Nanobody edits against ribosomal protein eS6 from Halolamina

This site asks a binder to grip a surface with few large hydrophobic side chains. Its strands are rich in serine, threonine, asparagine and glutamine, and its loops mix glycine and proline with charged residues, so much of what it offers is polar groups and backbone. The target is the small ribosomal subunit protein eS6 from Halolamina, and the binder is a nanobody (VHH) of 123 residues. All structures and outcomes here are computed, and none has been checked by experiment.

Target sequence: MAELKLVVSDPDTGNTYQTEVDGQDANRFLGRSLGEEVDGDVVGLSESTLKLTGGSDAAGRPMREDVAGSDLKQLLLEGGVGYHPEKDGERRRVTVRGAEFSEESAQVNAMVLGDEDVAAAFGEGDDEDAE

Starting design: QVQLVESGGGLVQAGGSLRLSCAASGFDLIIINDGWYRQAPGKEREFVAAINWGGGITYYADSVKGRFTISRDNAKNTVYLQMNSLKPEDTAVYYCAVFGGRYGTPGPPQNYWGQGTQVTVSS

This is the structural model for those sequences.
Amino acid sequence: MAELKLVVSDPDTGNTYQTEVDGQDANRFLGRSLGEEVDGDVVGLSESTLKLTGGSDAAGRPMREDVAGSDLKQLLLEGGVGYHPEKDGERRRVTVRGAEFSEESAQVNAMVLGDEDVAAAFGEGDDEDAE
Amino acid sequence: QVQLVESGGGLVQAGGSLRLSCAASGFDLIIINDGWYRQAPGKEREFVAAINWGGGITYYADSVKGRFTISRDNAKNTVYLQMNSLKPEDTAVYYCAVFGGRYGTPGPPQNYWGQGTQVTVSS
């Protein structure tokens, strides 16, 4: 894949960061599925791992861990990934991606597992929430 | 305009159980992680548990593994924290959090926090 947006959450702080990767760094995600872990060195966190929690393709269609493969599938959803109901029990048909990352993937959501300073790795060591 | 409202806190004896709820509103199509954090008096806020939007991928702090279970009801857009075998050390204000970016949307990631619910575990 040519380029990926990585959205990386740090559970220790509750903060989330993003970056873009390409080439060999992006290729590390090909064939991986939601729920798997990859080395954190792709984002400068060499002693940590990234747990893959979500993702989407370039058209914004979300990946679901309960759909095998990497192809599109149309689901009838009551809520969750891809659909927020306006009324209790409302269902809608939604197109989603399978759990496996592929050349169609454009975004990876991941959670850092480890003790490293995630803010420092992304160059964002200050508190942007304090207004 | 995302809003998170926690409920279910209270006073409970050691060994008891509570179930916390976090109702979320104001979301559009978002791929995010939900989590619970807690802060005891005089201590830093600490991570408790996280769940992905799909509900199938969870992660727990070591101090709560085997005792706490995070889950979600997507039809109600609500995240739960089932707390069993409570200890006095679990006494804290518990915060619901949403973290991650909106899917398909450019711009920086955003974090949202609830106002917290008090859990007090008596010995």
């Amino acid at each position: 894949m040519a380029e990926l947006k990585l959205v990386v959450s740090d559970p220790d702080t509750g903060n989330t960061y993003q970056t873009e990767v390409d080439g060999q760094d992006a290729n590390r995600f090909l064939g991986r599925s939601l729920g798997e872990e990859v080395d954190g060195d792709v984002v400068g966190l060499s002693e940590s791992t990234l747990k893959l929690t979500g993702g989407s393709d370039a058209a914004g269609r979300p990946m679901r861990e309960d759909v095998a493969g990497s192809d599109l599938k149309q689901l009838l959803l009551e809520g969750g990934v891809g659909y927020h109901p306006e009324k209790d029990g409302e269902r809608r048909r939604v197109t989603v991606r399978g759990a496996e990352f592929s050349e169609e993937s454009a975004q990876v959501n991941a959670m850092v597992l480890g003790d490293e300073d995630v803010a420092a790795a992304f160059g964002e060591g200050d508190d942007e929430d304090a207004e | 305009q995302v809003q998170l409202v926690e409920s279910g806190g209270g006073l409970v004896q050691a060994g008891g159980s509570l179930r916390l709820s976090c109702a979320a509103s104001g979301f559009d199509l978002i791929i995010i992680n939900d989590g619970w954090y807690r802060q005891a008096p005089g201590k830093e806020r600490e991570f408790v548990a996280a769940i992905n939007w799909g509900g199938g991928i969870t992660y727990y702090a070591d101090s709560v593994k085997g005792r706490f279970t995070i889950s979600r009801d997507n039809a109600k857009n609500t995240v739960y924290l089932q707390m069993n075998s409570l200890k006095p050390e679990d006494t804290a204000v518990y915060y619901c959090a949403v973290f991650g970016g909106r899917y398909g949307t450019p711009g920086p990631p955003q974090n949202y926090w609830g106002q917290g619910t008090q859990v007090t575990v008596s010995s």

Residues are numbered sequentially along each chain, not by an antibody scheme. Edits are always in the binder, and each trial is made from, and compared with, the best design so far.

Trial 1. N33F, D34S and R102D come together. Binder Asn33 in CDR1 hydrogen-bonds to target Thr53, Asp34 has no steady contact, and Arg102 in CDR3 only grazes target Gln107. Predicted affinity is lower, and the edits are dropped. Phe33 lies against target Thr53 and Met111, while Ser34 and Asp102 make no lasting contact. Trading a hydrogen bond for bulk may be the cost, particularly as binder Ala50 also loses target Met111, but no edit is isolated.

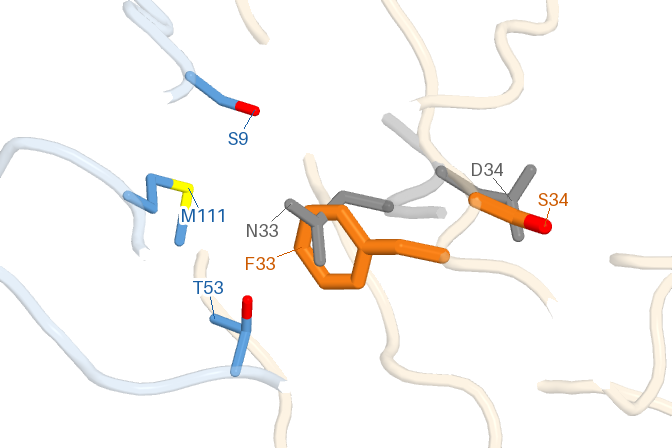
N33F and D34S near target Ser9, Thr53 and Met111, with old side chains gray, new ones orange and target residues blue. Only one of the repeated predictions is pictured each time, with dashes for its possible hydrogen bonds; a bond that most other predictions lack is treated as absent in the text.

Trial 2. The edits are D28N, G56Y and G107F. Binder Asp28 has a backbone hydrogen bond with target His84, and Gly56 in CDR2 has one with target Glu65; Gly107 brushes target Lys5 and Gln18. The set is predicted to weaken binding and is not kept. Both hydrogen bonds disappear. Tyr56 rests on target Glu65 and Asp66, while Asn28 and Phe107 hardly reach the target. An aromatic ring against acidic residues is probably a poor exchange for the lost bonds.

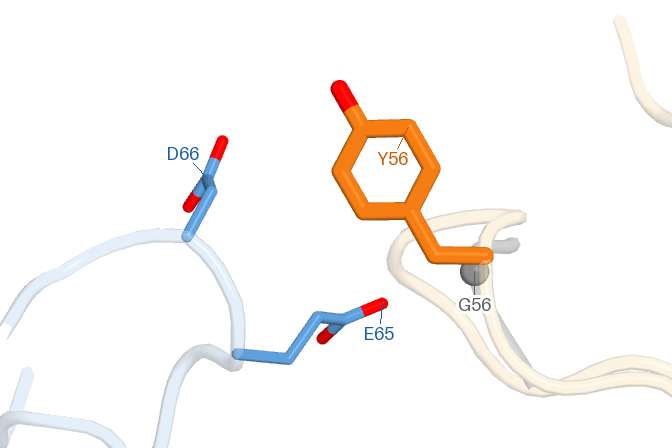
G56Y beside target Glu65 and Asp66.

Trial 3. F99L changes a CDR3 phenylalanine that sits against target Ser9. Predicted affinity is far lower, with no reliable placement of the binder, so Phe99 stays. Leucine is also hydrophobic, which suggests that the size or flat shape of the ring matters, either to cover the target strand or to support CDR3.

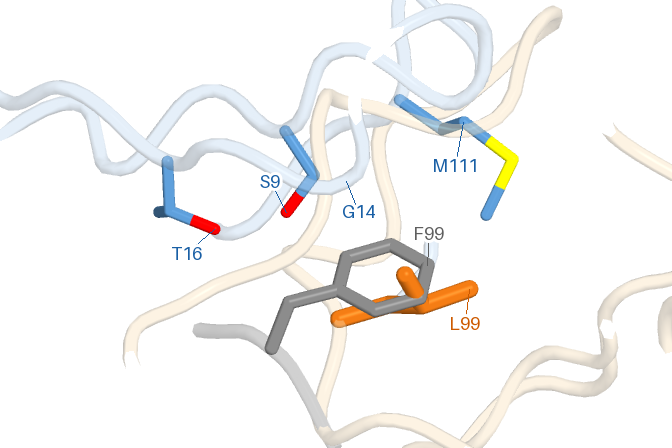
F99L, laid onto the earlier pose, with target Ser9, Gly14, Thr16 and Met111.

Trial 4. I30H replaces a CDR1 isoleucine that has no steady target contact in this design. Predicted affinity is essentially unchanged, and Ile30 is retained. His30 makes no stable contact either, so the swap probably has little to act on in this pose.

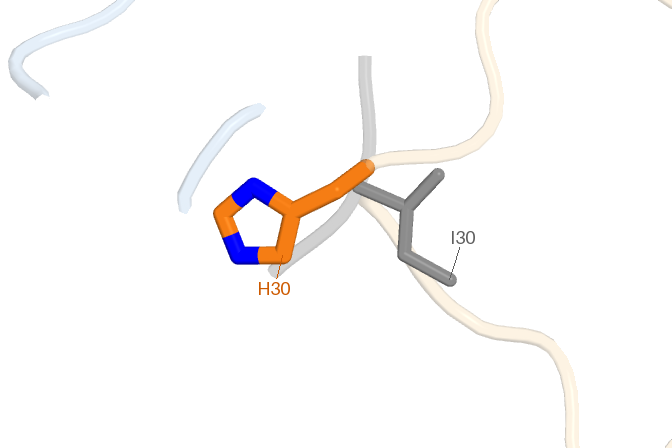
I30H, with no target residue close enough to be drawn.

Trial 5. W53N, T58Y and G100H are combined. Binder Trp53 in CDR2 leans on target Val81, while Thr58 and Gly100 have backbone hydrogen bonds with target Lys51 and Thr16, respectively. The combination is predicted to weaken binding greatly and is discarded. No dependable pose emerges. Removing a large ring while adding bulk beside backbone bonds could disturb several parts of the interface, and the effects cannot be separated.

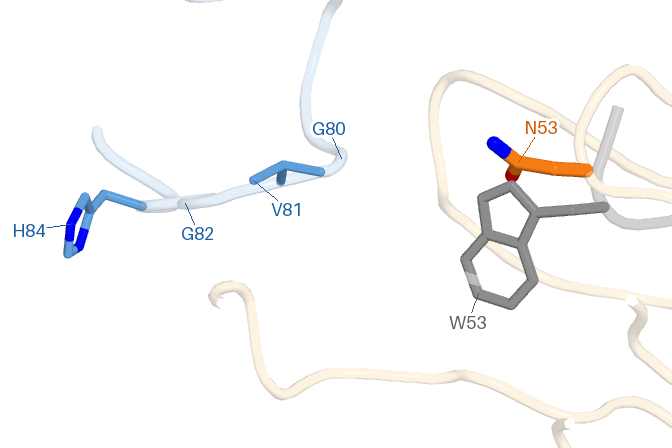
W53N near target Gly80, Val81, Gly82 and His84.

Trial 6. N52Y, W53H and I57Y all lie in CDR2. Binder Asn52 hydrogen-bonds to target Glu65 and the backbone of target Thr53, Trp53 meets target Val81, and Ile57 nestles among target Leu34, Gly35, Lys51 and Thr53. Predicted affinity falls sharply, and none of the edits is carried forward. The variant cannot be placed with confidence. Tyrosines may be too large for the spaces that asparagine and isoleucine fill, and histidine offers less nonpolar surface than tryptophan.

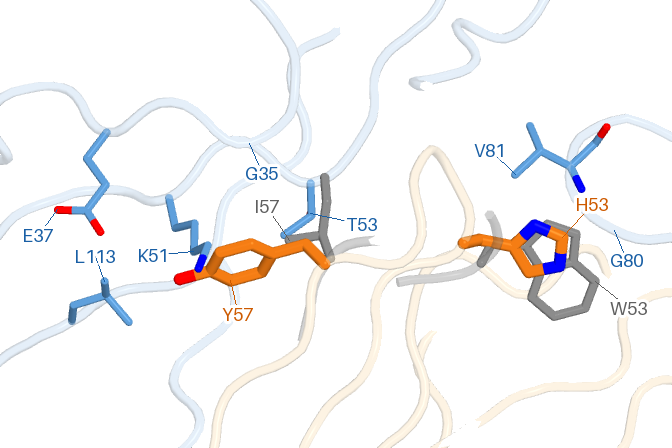
I57Y and W53H, laid onto the earlier pose, with target Gly35, Lys51, Thr53, Val81 and nearby residues.

Trial 7. G54D adds a carboxylate to CDR2, where the glycine just reaches target Glu65. This is predicted to weaken binding by a wide margin, so Gly54 stays. Asp54 bonds to the backbone of target Glu65 but puts negative charge close to that residue and target Asp66. Binder Asn52 and Gly56 both lose their hydrogen bonds to Glu65. Repulsion probably contributes, although any side chain here might distort the loop.

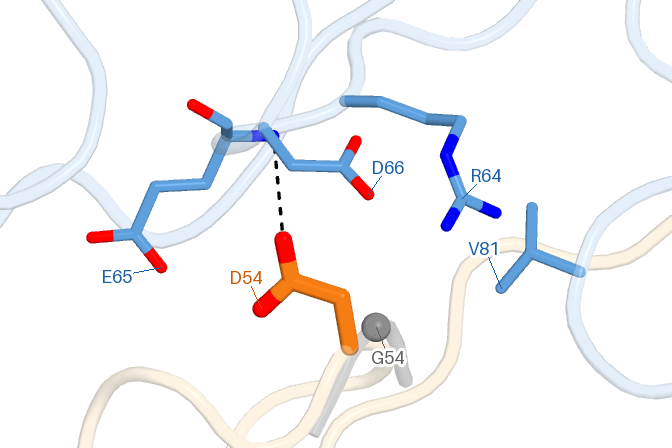
G54D with target Arg64, Glu65, Asp66 and Val81.

Trial 8. I31T puts a smaller, polar residue in place of a CDR1 isoleucine that has no steady target contact. Predicted affinity is higher, and this variant becomes the best design so far. The contacts do not explain the gain: Thr31 has no stable partner, binder Thr58 loses its bond with target Lys51, and binder Tyr103 leaves target Gly60. A hydroxyl may simply suit these surroundings better than an unused hydrophobic group.

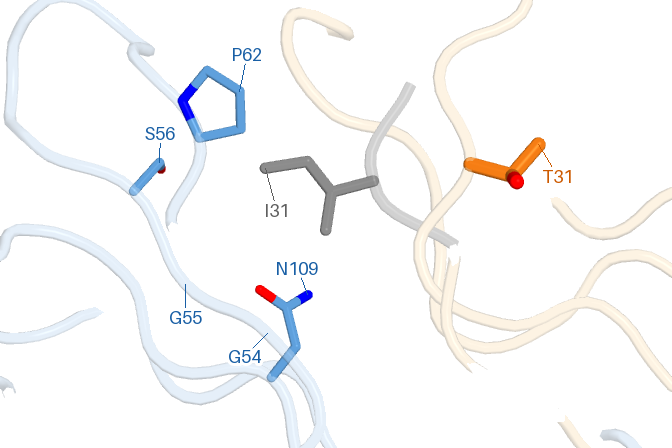
I31T with target Gly54, Gly55, Ser56, Pro62 and Asn109.

Trial 9. L29H, I32M and P109Y are added to the design carrying Thr31. Binder Leu29 skims target Val81, Ile32 touches target Asn109, and Pro109 in CDR3 lies on target Val7, Thr16 and Gln18. The set is predicted to strengthen binding, and all its edits enter the best design so far. Tyr109 covers the same residues plus target Tyr17, and hydrogen-bonds to target Lys5 and Gln18. His29 and Met32 have no steady contacts, but binder Asp28 now reaches target Gly82, Ile30 reaches target Pro62, and Thr31 gains a backbone hydrogen bond with target Asn109. A ring tipped with a hydroxyl seems well suited to these partly polar strands, though the CDR1 changes may share the credit.

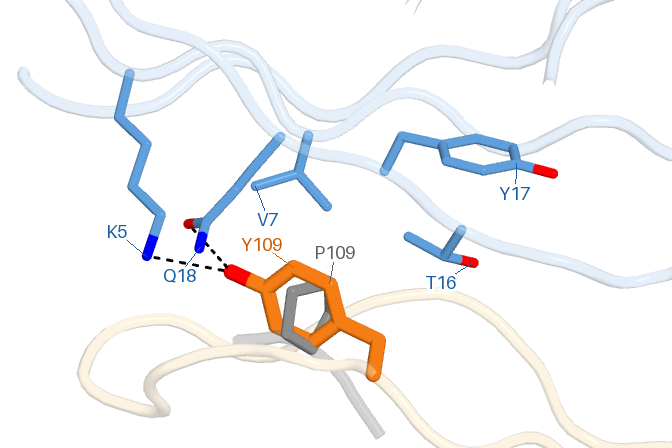
P109Y with target Lys5, Val7, Thr16, Tyr17 and Gln18.

Trial 10. W53I shrinks the binder tryptophan, which by now spans target Pro62, Arg64 and Val81. Predicted affinity is much lower, and Trp53 stays. Ile53 holds only Val81, the pose shifts, and binder Ile30 loses target Pro62 and Val81. The broad indole probably bridges these target loops in a way that a compact hydrophobic side chain cannot.

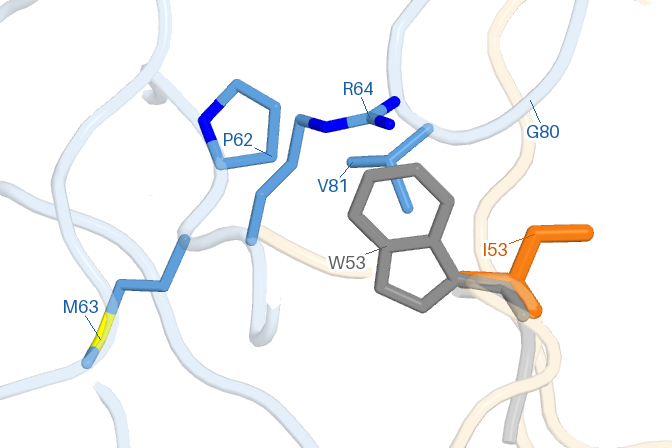
W53I with target Pro62, Met63, Arg64, Gly80 and Val81.

Trial 11. T31V swaps a hydroxyl for a methyl group at the binder residue that has a backbone hydrogen bond with target Asn109. The edit is predicted to weaken binding and is dropped. Val31 only brushes target Val81, and both it and binder Gly101 lose their bonds with Asn109. Valine is nearly the same shape as threonine, so this result and trial 8 together suggest that the hydroxyl matters, perhaps by setting the conformation of CDR1.

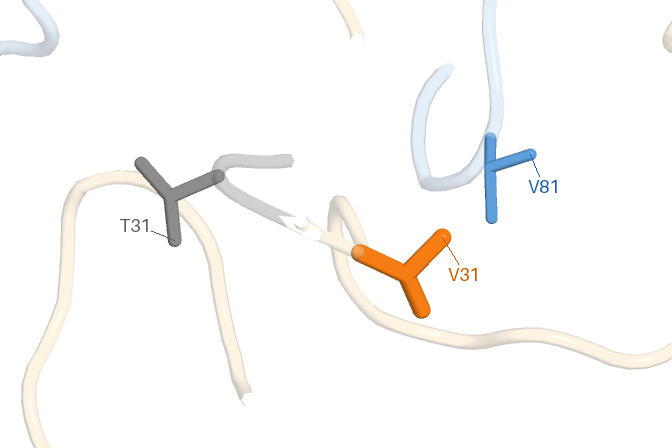
T31V near target Val81, with the old binder laid onto the new pose.

Trial 12. The edits are G56P, G104N and Y109G. Binder Gly56 has its backbone bond with target Glu65, Gly104 grazes target Gln107, and Tyr109 engages target Lys5, Val7 and Thr16 through Gln18. A large drop in affinity is predicted, and the set is discarded. The pose moves, and Gly109 loses all steady contact. Pro56, which has no backbone NH to donate, loses the Glu65 bond. These losses probably outweigh a new hydrogen bond from Asn104 to the backbone of target Gly60.

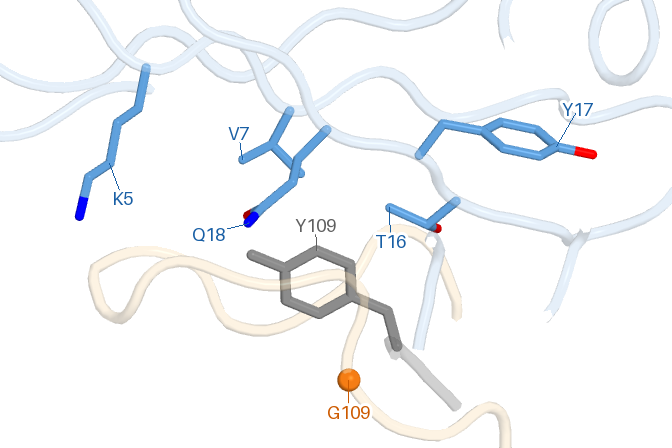
Y109G with target Lys5, Val7, Thr16, Tyr17 and Gln18.

Trial 13. N111R lengthens a CDR3 residue that hydrogen-bonds to target Asn15 and the backbone of target Gly14. Predicted affinity stays about the same, and Asn111 is retained. Arg111 still touches Gly14 and bonds to Asn15, but gives up the backbone bond. The position appears to tolerate another hydrogen-bond donor, even a long, charged one.

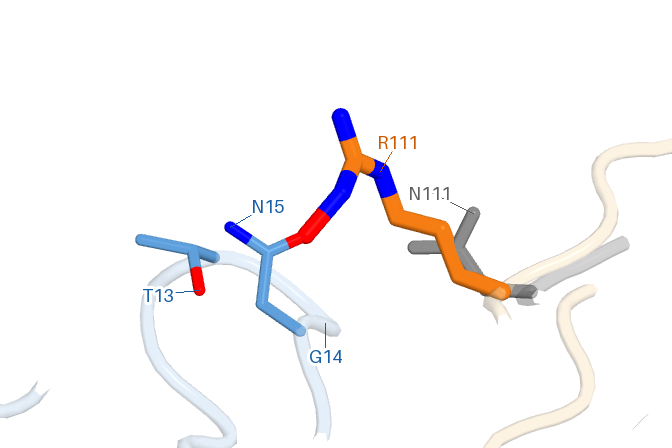
N111R with target Thr13, Gly14 and Asn15.

Trial 14. W53R puts a flexible, positive side chain where the binder tryptophan covers target Pro62, Arg64 and Val81. Binding is predicted to weaken, so the edit is not kept. Arg53 retains only a glancing contact with Val81, and binder Thr31 loses its bond with target Asn109. As with isoleucine, the likely problem is the missing ring, since length alone does not replace its flat surface.

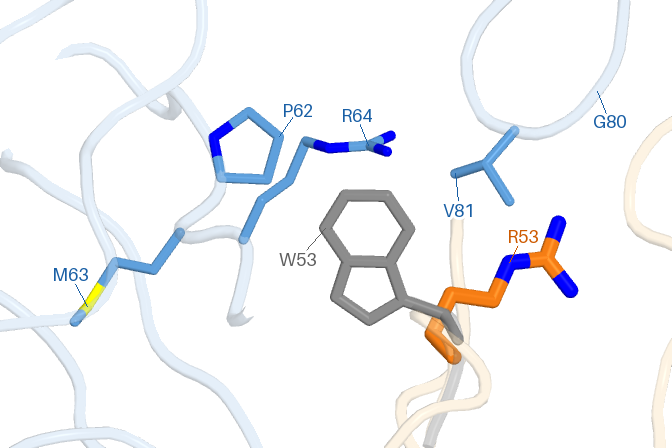
W53R with target Pro62, Met63, Arg64, Gly80 and Val81.

Trial 15. I30T, T31D and Y103K are made together. Binder Ile30 rests on target Pro62 and Val81, and Thr31 bonds with target Asn109. Tyr103 in CDR3 lies against target Ser56, Ala58, Gly60 and Gln107, and hydrogen-bonds to the Ala58 backbone. Predicted affinity is lower, and the edits are dropped. Thr30 keeps Pro62 and bonds to the backbone of target Gly82, and Asp31 bonds to Asn109, but Lys103 finds no steady partner. Losing the tyrosine is a plausible cause, although it is not tested alone.

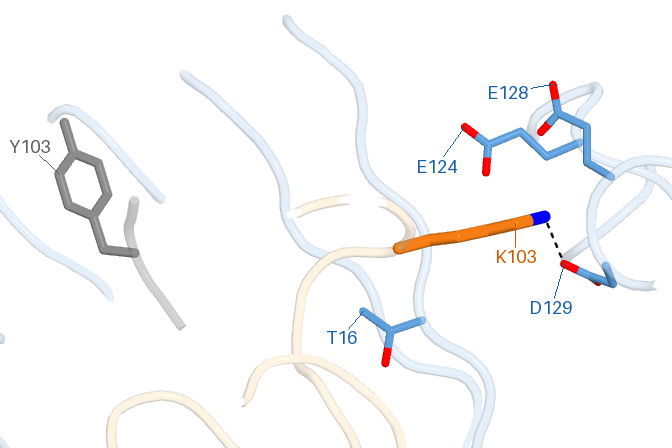
Y103K with target Thr16, Glu124, Glu128 and Asp129, the old binder laid onto the new pose.

Trial 16. D28Y replaces a CDR1 aspartate that now touches target Val81 and Gly82 and hydrogen-bonds to the Gly82 backbone. The edit is predicted to weaken binding, so Asp28 stays. Tyr28 only skims target Gly80, Gly82 and Tyr83, and binder Thr31 and Gly101 lose their bonds with target Asn109. The ring probably fits this glycine-rich loop less well than the short aspartate, and may displace CDR1.

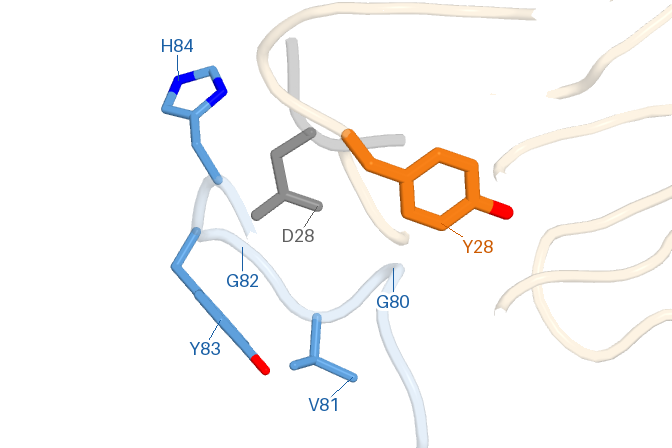
D28Y with target Gly80, Val81, Gly82, Tyr83 and His84.

Trial 17. I30L, T31I and G54R are combined. Binder Ile30 contacts target Pro62 and Val81, Thr31 bonds with target Asn109, and Gly54 lies just within reach of target Glu65. Predicted affinity is far lower, and the set is discarded. No trustworthy pose is found. Restoring Ile31 undoes an earlier gain, and Arg54 may crowd CDR2 despite a charge that complements Glu65. The share of each edit is unknown.

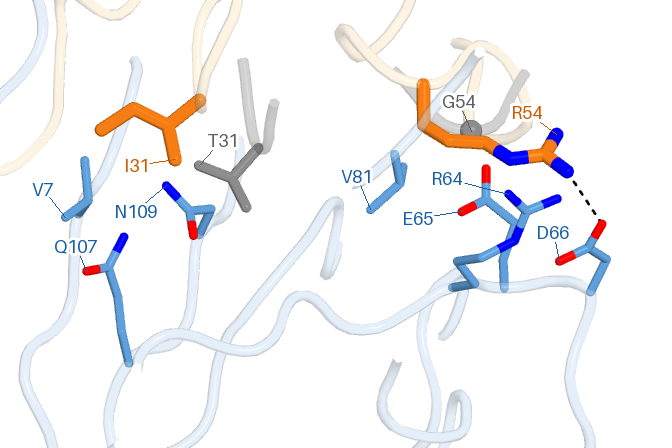
G54R and T31I with target Arg64, Glu65, Asp66, Asn109 and nearby residues.

Trial 18. The edits are Y59R, G100P and Y103I. Binder Tyr59 in CDR2 lies on target Pro11 and Leu113, Gly100 has a backbone bond with target Thr16, and Tyr103 covers target Ser56, Ala58, Gly60 and Gln107. Together they are predicted to weaken binding severely, and are not kept. Arg59 preserves the old contacts and adds target Met111 and a bond to the backbone of target Val112. However, Pro100 loses Thr16, Ile103 holds only Gln107, and binder Phe99 leaves target Ser9. The CDR3 losses probably dominate.

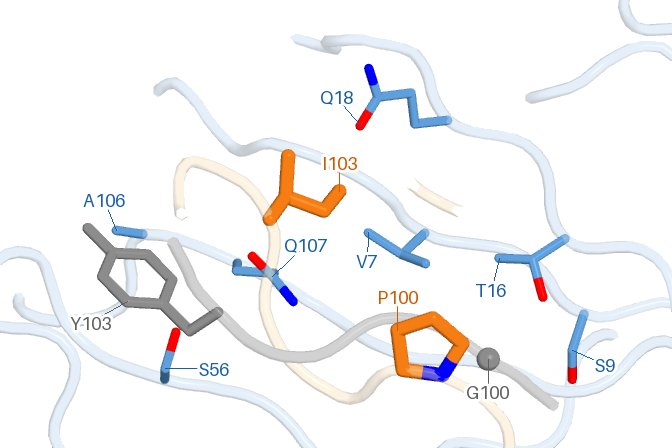
Y103I and G100P with target Ser9, Thr16, Ser56, Gln107 and nearby residues.

The best design overall is that of trial 9, which carries L29H, I31T, I32M and P109Y. Its predicted affinity is higher than that of the start, and its modelled interface is moderately confident.

Final design: QVQLVESGGGLVQAGGSLRLSCAASGFDHITMNDGWYRQAPGKEREFVAAINWGGGITYYADSVKGRFTISRDNAKNTVYLQMNSLKPEDTAVYYCAVFGGRYGTPGPYQNYWGQGTQVTVSS

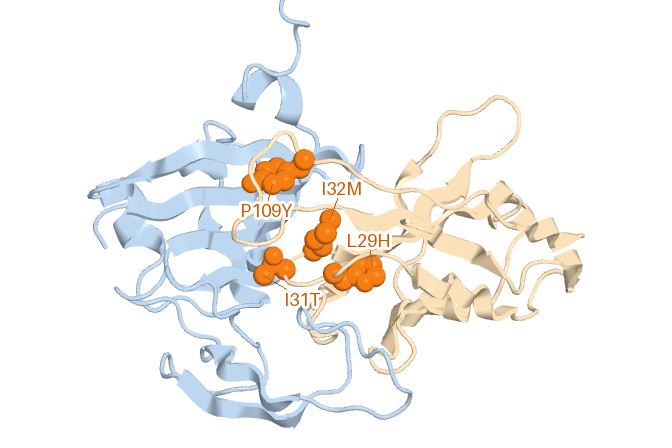
The final complex, with the target pale blue, the binder pale orange and side chains that differ from the start as orange spheres.

Against this target, the predictions favor aromatic rings at particular positions, supported by hydrogen bonds that often involve backbone. Single edits support binder Trp53 across target Pro62, Arg64 and Val81, and binder Phe99 on target Ser9. Combined edits point, less firmly, to binder Tyr109 on the strands bearing target Lys5 and Gln18, and to binder Tyr103 beside target Ser56 through Gly60.

In CDR1, they favor a short Asp28 at target Gly82 and a hydroxyl-bearing Thr31 near target Asn109. In CDR2, they favor keeping Gly54 and Gly56 small, with Asn52 bonding to target Thr53 and Glu65 and Ile57 filling the space by target Leu34 and Lys51. Binder Gly100 supplies a backbone bond with target Thr16. Of these CDR2 and CDR3 residues, only Gly54 is edited alone. Binder position 111 accepts either asparagine or arginine.

The predictions disfavor removing the key rings, placing negative charge near target Glu65 and Asp66, and putting tyrosine at binder position 28 or a purely hydrophobic residue at 31. Proline or bulky side chains in place of the backbone-bonding glycines also appear unfavorable, although that evidence comes only from combined edits.